Scientist: The target is a type III pantothenate kinase from Adlercreutzia, possibly just one domain: MKMNFSDPTAVGADRVAEMVGAKSTYGAPALVIDLGTSTTFELLDEAGAFRGGIIAPGMKLGAQALARGAAQLAAVELRAPKSLLGRTTAEAMQAGIVMGEVARIDGLIDMIWADCGYTTPVVLVGQHAEAIAALMTHAVTVDQTLALRGLLELYAANTRR

The starting nanobody, numbered sequentially along its chain, is: QVQLVESGGALVQPGGSLRLSCAASGFTFSSFGVRWYRQAPGKEREWVAGMRAFVGHKSYEDSVKGRFTISRDDARNTVYLQMNSLKPEDTAVYYCNVYRGGEYWGQGTQVTVSS

Computed backbone of the complex, before any changes:
């Protein structure tokens, strides 16, 4: 029997696929961080159950919000800044958006681990995952096919019944 | 061409100290997150410590907190791991690591803690 997948833009369906992929690939517990329109954190607990998550605005949304709020803003490249402190408005925005995301991800990993009482493998996915991983304190695994493997696992489980 | 070379591994007695070094060529450490890992015989490689790009924010695996310190000398393009109060369970090959479009590892340096 084939599963009927919901609209690809549905956030819940994407998160389920990622968690299934993470459980099958990395086991439990695991923390999945998705750098998309939103930056999302999803915790698979020690029992292999989805425990909840965190949703924050993604880097592109942050860049767009700054552009709307300041008439002088140009497009900002979402990549590692040349230096921490920018010498132009565009450089300062790039540094704030990118290094702010790095700091947020590192800090929220720490807070999640403190709250749940254990550490996890951390899996990072999304368009800018490699650039963010290169800057972070915490070790992460960049896994851009995670959701696809999760969907294949769900399909295989349905057809084997 | 990116290369990482670890050094400083030795045989030490329990309670001893050791400083590991990781020298980089082909890039500068200051612009990257830098990490130390270790791999004990028959075990998977595990993360030990990390340091964020540009700034001195550091994080440690629980079993080494208070005993190990990661640091960076940008002038020498070198990262260090100061290991104090060493225990037999710290015996492993130690690797430094950066992510730069992929994982980069050195060859590792052996630390053995034994009486």
């Amino acid at each position: 029997m084939k599963m009927n997948f919901s609209d690809p833009t549905a956030v819940g369906a994407d998160r389920v696929a990622e968690m299934v992929g993470a459980k099958s690939t990395y086991g439990a517990p695991a923390l999945v961080i998705d750098l998309g329109t939103s930056t999302t954190f999803e915790l698979l607990d020690e029992a292999g159950a989805f425990r909840g998550g965190i949703i924050a605005p993604g880097m592109k949304l942050g860049a767009q919000a700054l552009a709307r709020g300041a008439a002088q803003l140009a497009a900002v490249e979402l990549r590692a800044p040349k230096s921490l402190l920018g010498r132009t408005t565009a450089e300062a925005m790039q540094a704030g958006i990118v290094m702010g995301e790095v700091a947020r991800i590192d800090g929220l990993i720490d807070m999640i681990w403190a709250d749940c009482g254990y550490t996890t493998p951390v899996v990072l996915v999304g368009q800018h995952a490699e650039a963010i991983a290169a800057l972070m304190t915490h070790a992460v695994t960049v896994d851009q096919t995670l959701a696809l493997r999760g969907l294949l696992e769900l399909y295989a489980a349905n057809t084997r019944r | 061409q990116v290369q990482l070379v670890e050094s400083g591994g030795a045989l030490v007695q329990p309670g001893g100290s050791l400083r590991l070094s990781c020298a980089a060529s082909g890039f500068t450490f200051s612009s990257f997150g830098v990490r130390w890992y270790r791999q004990a015989p028959g075990k998977e490689r595990e993360w030990v410590a990390g340091m964020r790009a540009f700034v001195g924010h550091k994080s440690y695996e629980d079993s080494v907190k208070g005993r190990f310190t990661i640091s960076r000398d940008d002038a020498r393009n070198t990262v260090y791991l100061q290991m104090n109060s060493l225990k037999p369970e710290d015996t492993a090959v130690y690797y430094c690591n950066v992510y730069r479009g992929g994982e980069y590892w050195g060859q590792g340096t052996q630390v053995t803690v034994s009486s």

Where does it sit?

Colleague: Against helices bearing the target's Met99, Asp106 and Glu130 to Leu135, and loops spanning Ala80 to Leu84 and Met136 to Val142. All structures and outcomes here are model predictions, plausible but unverified by experiment.

Scientist: What about the binder mutations S31G and G50S together?

Colleague: Ser31 in CDR1 grazes the target's Leu135, and Gly50 in CDR2 its Thr137. The predicted loss is large, with no reliable placement of the binder. Serine may crowd position 50, but neither mutation is isolated.

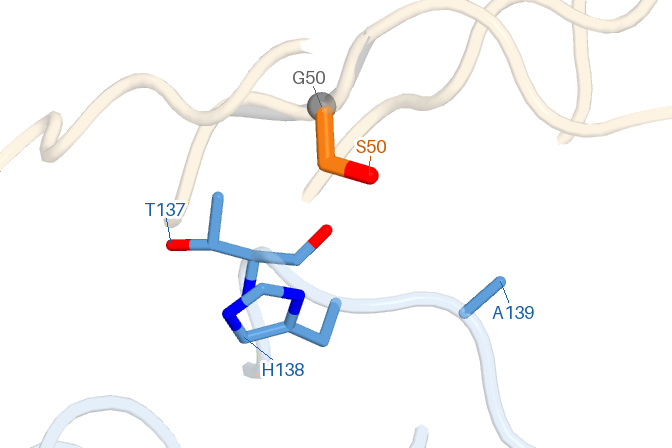
G50S overlaid on the earlier pose near Thr137 and His138, with the old side chain gray, the new orange and target residues blue. The close-ups each come from a single predicted structure, whose polar contacts are dashed; some don't hold up in repeat predictions, and the text doesn't count them.

Scientist: And R52Y, in CDR2?

Colleague: Arg52 lies against the target's Met99, Val102 and Ala103, forms a salt bridge with Asp106, and hydrogen-bonds through its backbone to Thr137. Tyrosine is predicted to destabilize the complex severely. No convincing pose emerges, perhaps because the rigid ring cannot fit.

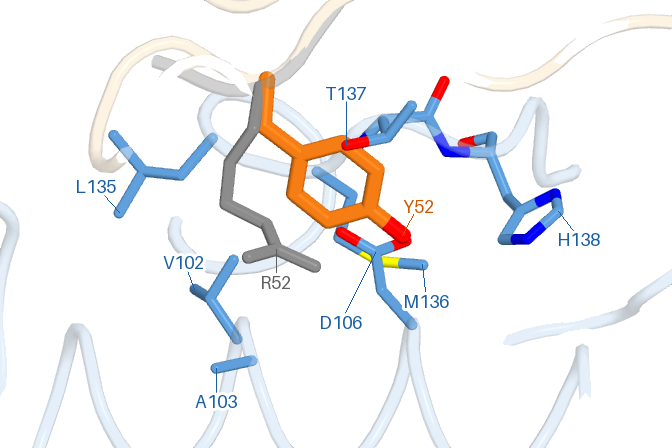
R52Y overlaid on the earlier pose, near Val102, Asp106 and Thr137.

Scientist: What does E103D do?

Colleague: The binder's Glu103, in CDR3, only brushes the target's Val140. Aspartate outperforms it in silico, giving a new lead. It makes no lasting target contact, so the contacts don't explain why.

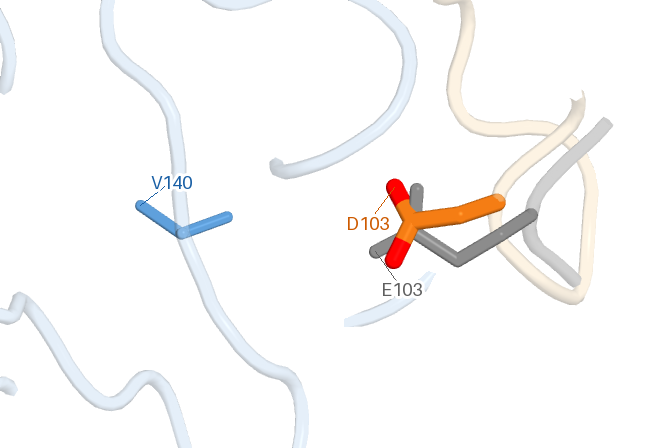
E103D beside the target's Val140.

Scientist: Suppose we add S31D and F54G?

Colleague: Ser31 skims the target's Ala134 and Leu135, while Phe54 in CDR2 covers Pro81, Lys82, Ser83 and Met99. The modelled interaction gets much weaker. Asp31 still skims the same residues and the binder's Trp47 reaches His138, but Gly54 loses the patch. The missing ring is the likelier cause, though untested alone.

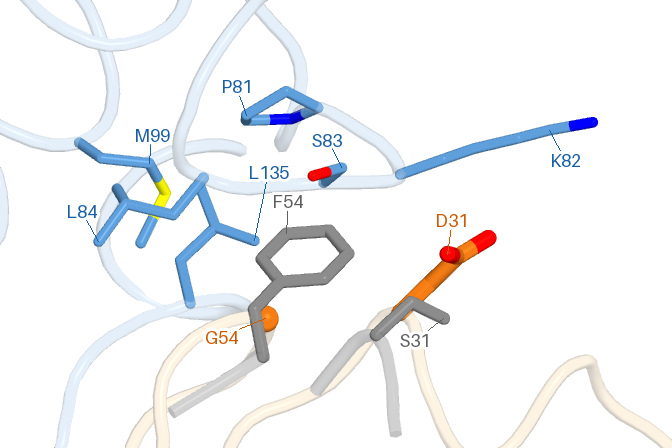
F54G and S31D, with the target's Pro81, Met99 and Leu135.

Scientist: How about A53I?

Colleague: Ala53 in CDR2 rests on the target's Leu135, sharing a backbone hydrogen bond. Isoleucine is expected to hurt. It adds contact with Met99, and the binder's Arg35 and Trp47 gain contacts around Thr137, but the backbone bonds from positions 53 and 52 disappear. The loop probably shifts to accommodate it.

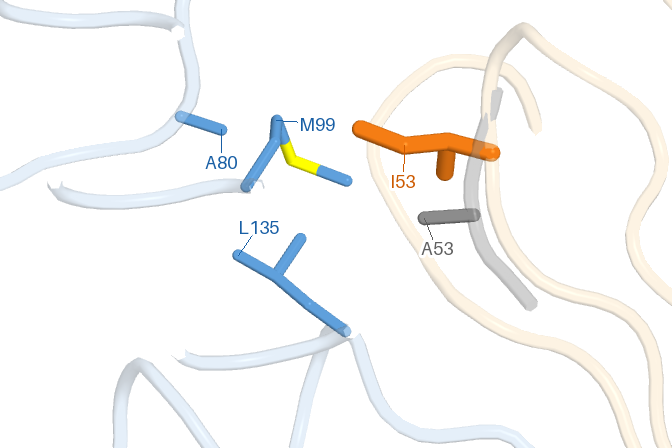
A53I near the target's Met99 and Leu135.

Scientist: And K58T?

Colleague: Lys58 in CDR2 just brushes the target's Thr137. The prediction is essentially unchanged, so the current lead stays. Threonine makes the same glancing contact, suggesting the charge matters little.

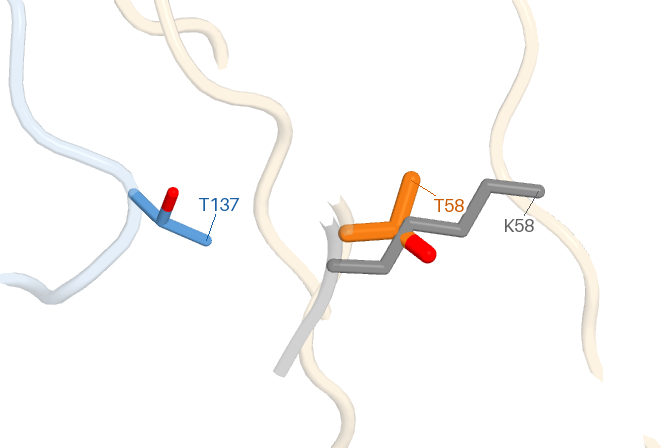
K58T beside the target's Thr137.

Scientist: What if R52K comes with G101N?

Colleague: Arg52 holds the salt bridge to the target's Asp106, and Gly101 in CDR3 grazes Glu130. The pair badly underperforms in silico and finds no dependable pose. Keeping a positive charge doesn't suffice here, although either mutation could be responsible.

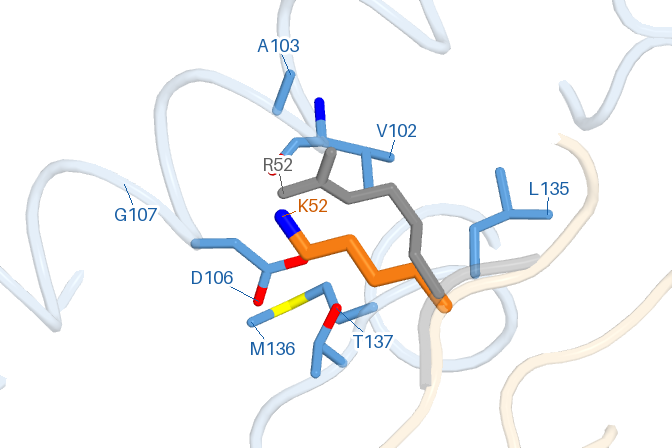
R52K overlaid on the earlier pose, near Val102, Asp106 and Thr137.

Scientist: And R52A with A53I?

Colleague: Arg52 spans the target's Met99 to Asp106, and Ala53 bonds to Leu135's backbone. Together the mutations are predicted to stabilize the complex, and both join the current lead. Ala52 makes only faint contact, Ile53 meets Met99, and the binder's Trp47 settles against Thr137 and His138, hydrogen-bonding to Thr137's backbone. Since A53I loses beside arginine, a small residue 52 may give it room. The salt bridge appears dispensable.

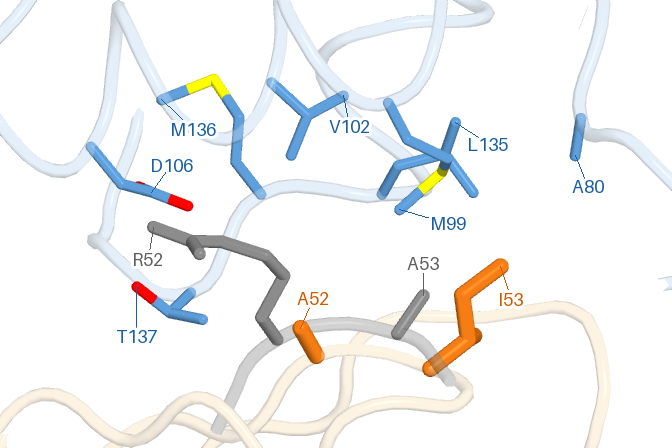
R52A and A53I, with the target's Met99, Asp106, Leu135 and Thr137.

Scientist: What happens with R35V?

Colleague: Arg35 in CDR1 hydrogen-bonds to the target's backbone at Ala133, Met136 and His138. Valine brings a large predicted loss, leaving the binder's placement uncertain. A short hydrocarbon side chain cannot donate those bonds, which probably explains it.

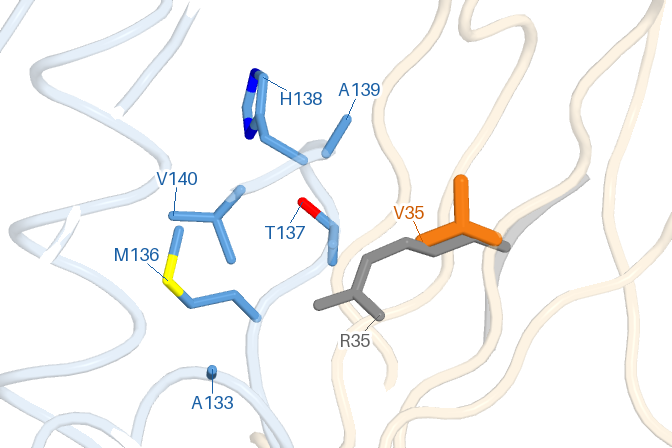
R35V overlaid on the earlier pose, near Ala133, Met136 and His138.

Scientist: And F29L?

Colleague: Phe29 in CDR1 has no persistent contact with the target. Leucine is expected to help and is carried forward. It stays off the target too, though the binder's Arg35 now leans on Thr137. The loop may settle differently, but the contacts offer little explanation.

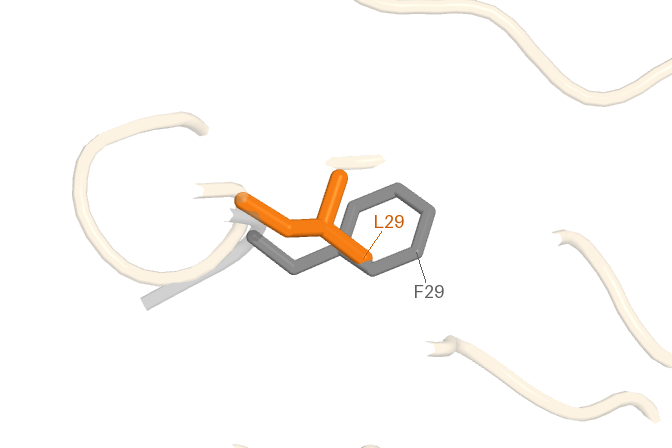
F29L, with no target residue close enough to draw.

Scientist: How does G33Y fare?

Colleague: Gly33 in CDR1 shares a backbone hydrogen bond with the target's Ala134. With tyrosine the modelled interaction gets far weaker, and no trustworthy pose remains. Backbones this close probably leave no room for a ring.

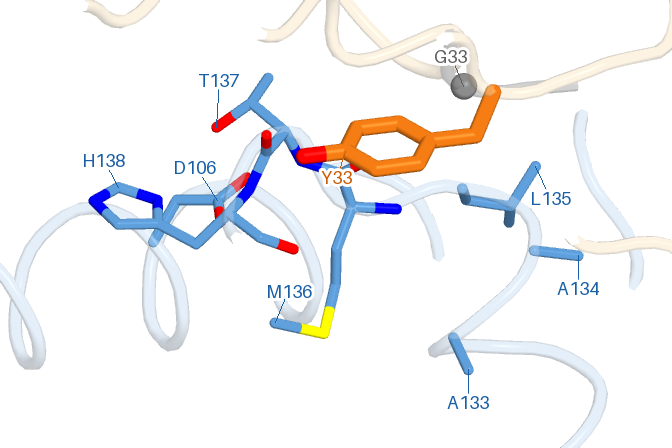
G33Y overlaid on the earlier pose, near Ala134 and Leu135.

Scientist: What about F54L plus H57Y?

Colleague: Phe54 covers the target's Pro81 to Leu84 and Met99. His57, also in CDR2, touches Thr137 and hydrogen-bonds to Asp106. The combination is expected to hurt considerably. Leu54 misses Lys82 and Leu84, Tyr57 keeps its neighbours without the hydrogen bond, and the binder's Arg35 trades Thr137 contact for His138. Either mutation could account for it.

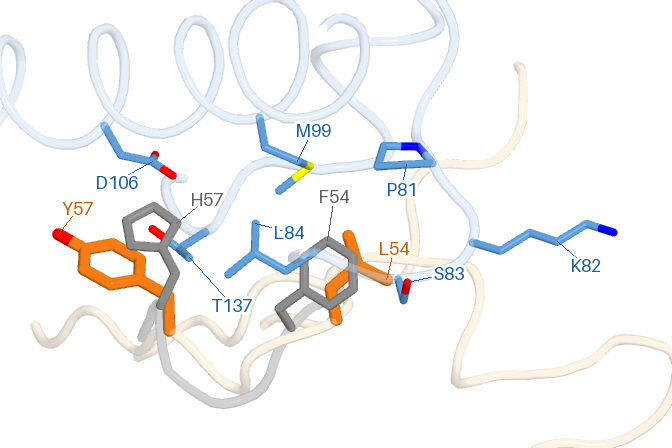
F54L and H57Y, with the target's Pro81, Leu84, Met99 and Asp106.

Scientist: And R35H?

Colleague: In the current lead, Arg35 bonds to the target's backbone at Ala133 and Met136 and touches Thr137. Histidine is predicted to destabilize the complex greatly, with no settled pose. It can donate hydrogen bonds but probably lacks the reach.

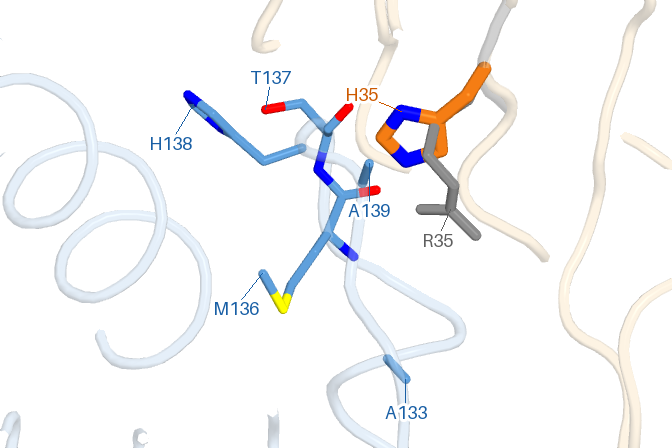
R35H overlaid on the earlier pose, near Ala133, Met136 and Thr137.

Scientist: What does Y99R do?

Colleague: The binder's Tyr99, in CDR3, hydrogen-bonds to the target's Glu130 and lies across Ala133, Ala134 and Val142. Arginine underperforms by a wide margin in silico. It gains a salt bridge with Glu130 and a bond to Val140's backbone, but leaves Val142. The binder's Phe32 also loses Ala134, and Arg35 its bond to Ala133. The ring's fit seems worth more than charge pairing.

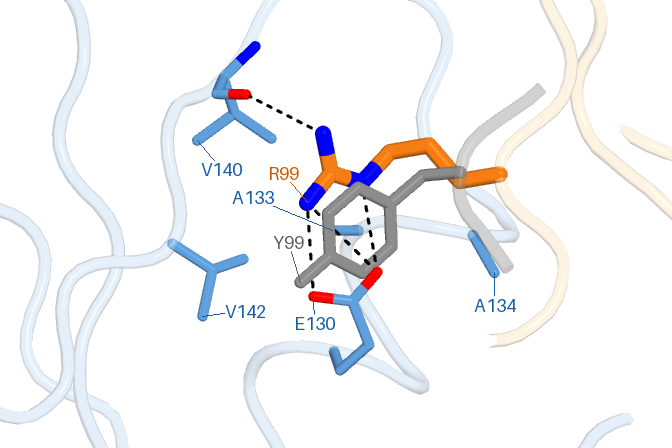
Y99R among the target's Glu130, Ala133, Val140 and Val142.

Scientist: And G33F?

Colleague: Gly33 supplies that backbone bond to the target's Ala134. The predicted loss is severe, without a credible pose. Phenylalanine fares like tyrosine, pointing to bulk rather than the hydroxyl.

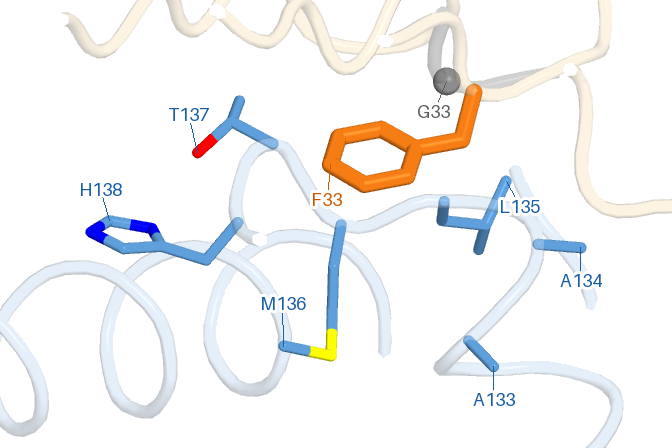
G33F overlaid on the earlier pose, near Ala134 and Leu135.

Scientist: How about R35S?

Colleague: Arg35 links the target's Ala133 and Met136 backbones. Serine makes the modelled interaction much weaker, and the binder has no well-defined position. As with histidine, polarity without length seems insufficient.

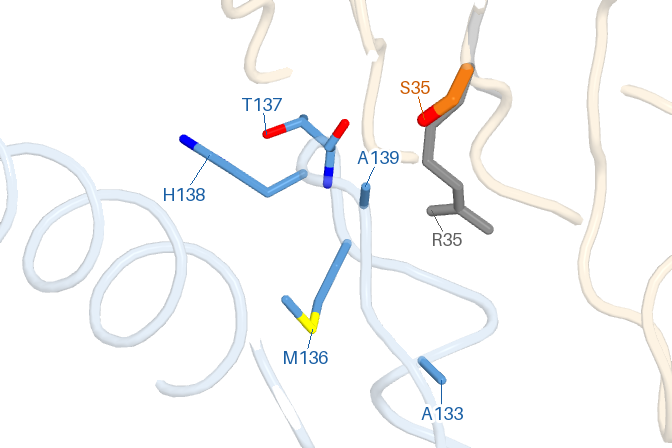
R35S overlaid on the earlier pose, near Ala133 and Met136.

Scientist: And F54Y?

Colleague: Phe54 sits between the target's Pro81 to Leu84 loop and Met99. Tyrosine is expected to hurt badly. It hydrogen-bonds to Pro81's backbone but loses the close fit against Pro81 and Lys82, while the binder's Phe32 leaves Ala134. The hydroxyl may push the ring out of place.

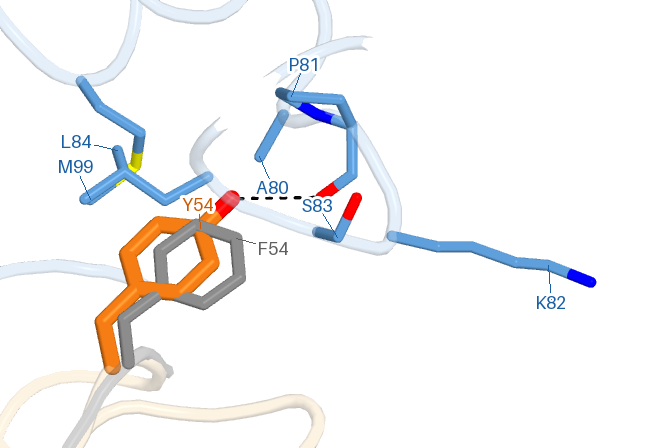
F54Y among the target's Pro81, Lys82, Leu84 and Met99.

Scientist: What about K58G?

Colleague: Lys58 has only its slight contact with the target's Thr137. Glycine gives a large predicted loss. That contact vanishes, the binder's Arg35 and Trp47 no longer rest against Thr137, and His57 loses its bond to Asp106. Since threonine is tolerated, glycine probably makes this strand too flexible.

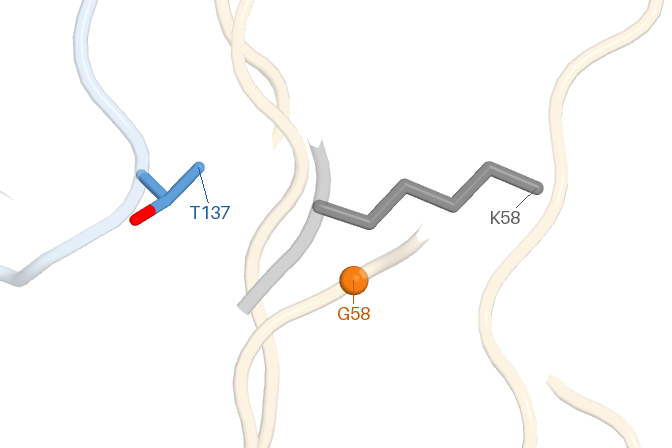
K58G beside the target's Thr137.

Scientist: Which design comes out best overall?

Colleague: The one carrying F29L, R52A, A53I and E103D, which far outperforms the start in silico and has a confidently modelled interface: QVQLVESGGALVQPGGSLRLSCAASGFTLSSFGVRWYRQAPGKEREWVAGMAIFVGHKSYEDSVKGRFTISRDDARNTVYLQMNSLKPEDTAVYYCNVYRGGDYWGQGTQVTVSS

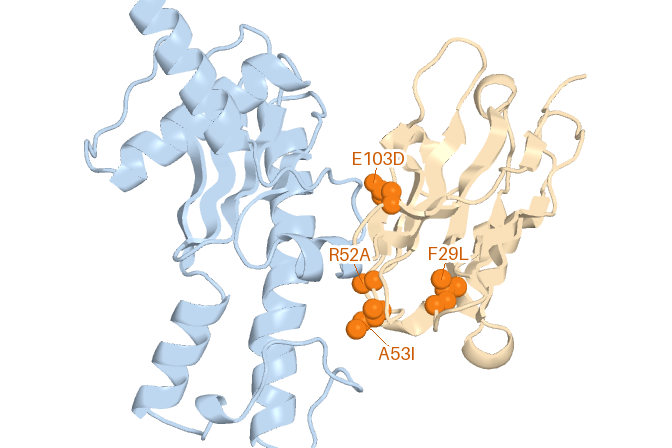
The final complex, target pale blue and binder pale orange, with side chains that differ from the start as orange spheres.

Scientist: So what does this target want from a binder?

Colleague: The predictions favor close recognition of its backbone around Ala133 to Met136, through glycine at binder position 33 and a long hydrogen-bond donor, arginine, at 35. They favor phenylalanine at 54 against the target's Pro81 loop and Met99, tyrosine at 99 beside Glu130 and Val142, and a small residue at 52 paired with isoleucine at 53. In the final model, the binder's Trp47 covers Thr137 and His138, and His57 bonds to Asp106, though neither is tested alone. The predictions argue against rings at 33, tyrosine at 52, shorter residues at 35, glycine at 58, and sacrificing a snug aromatic fit for an extra hydrogen bond or salt bridge.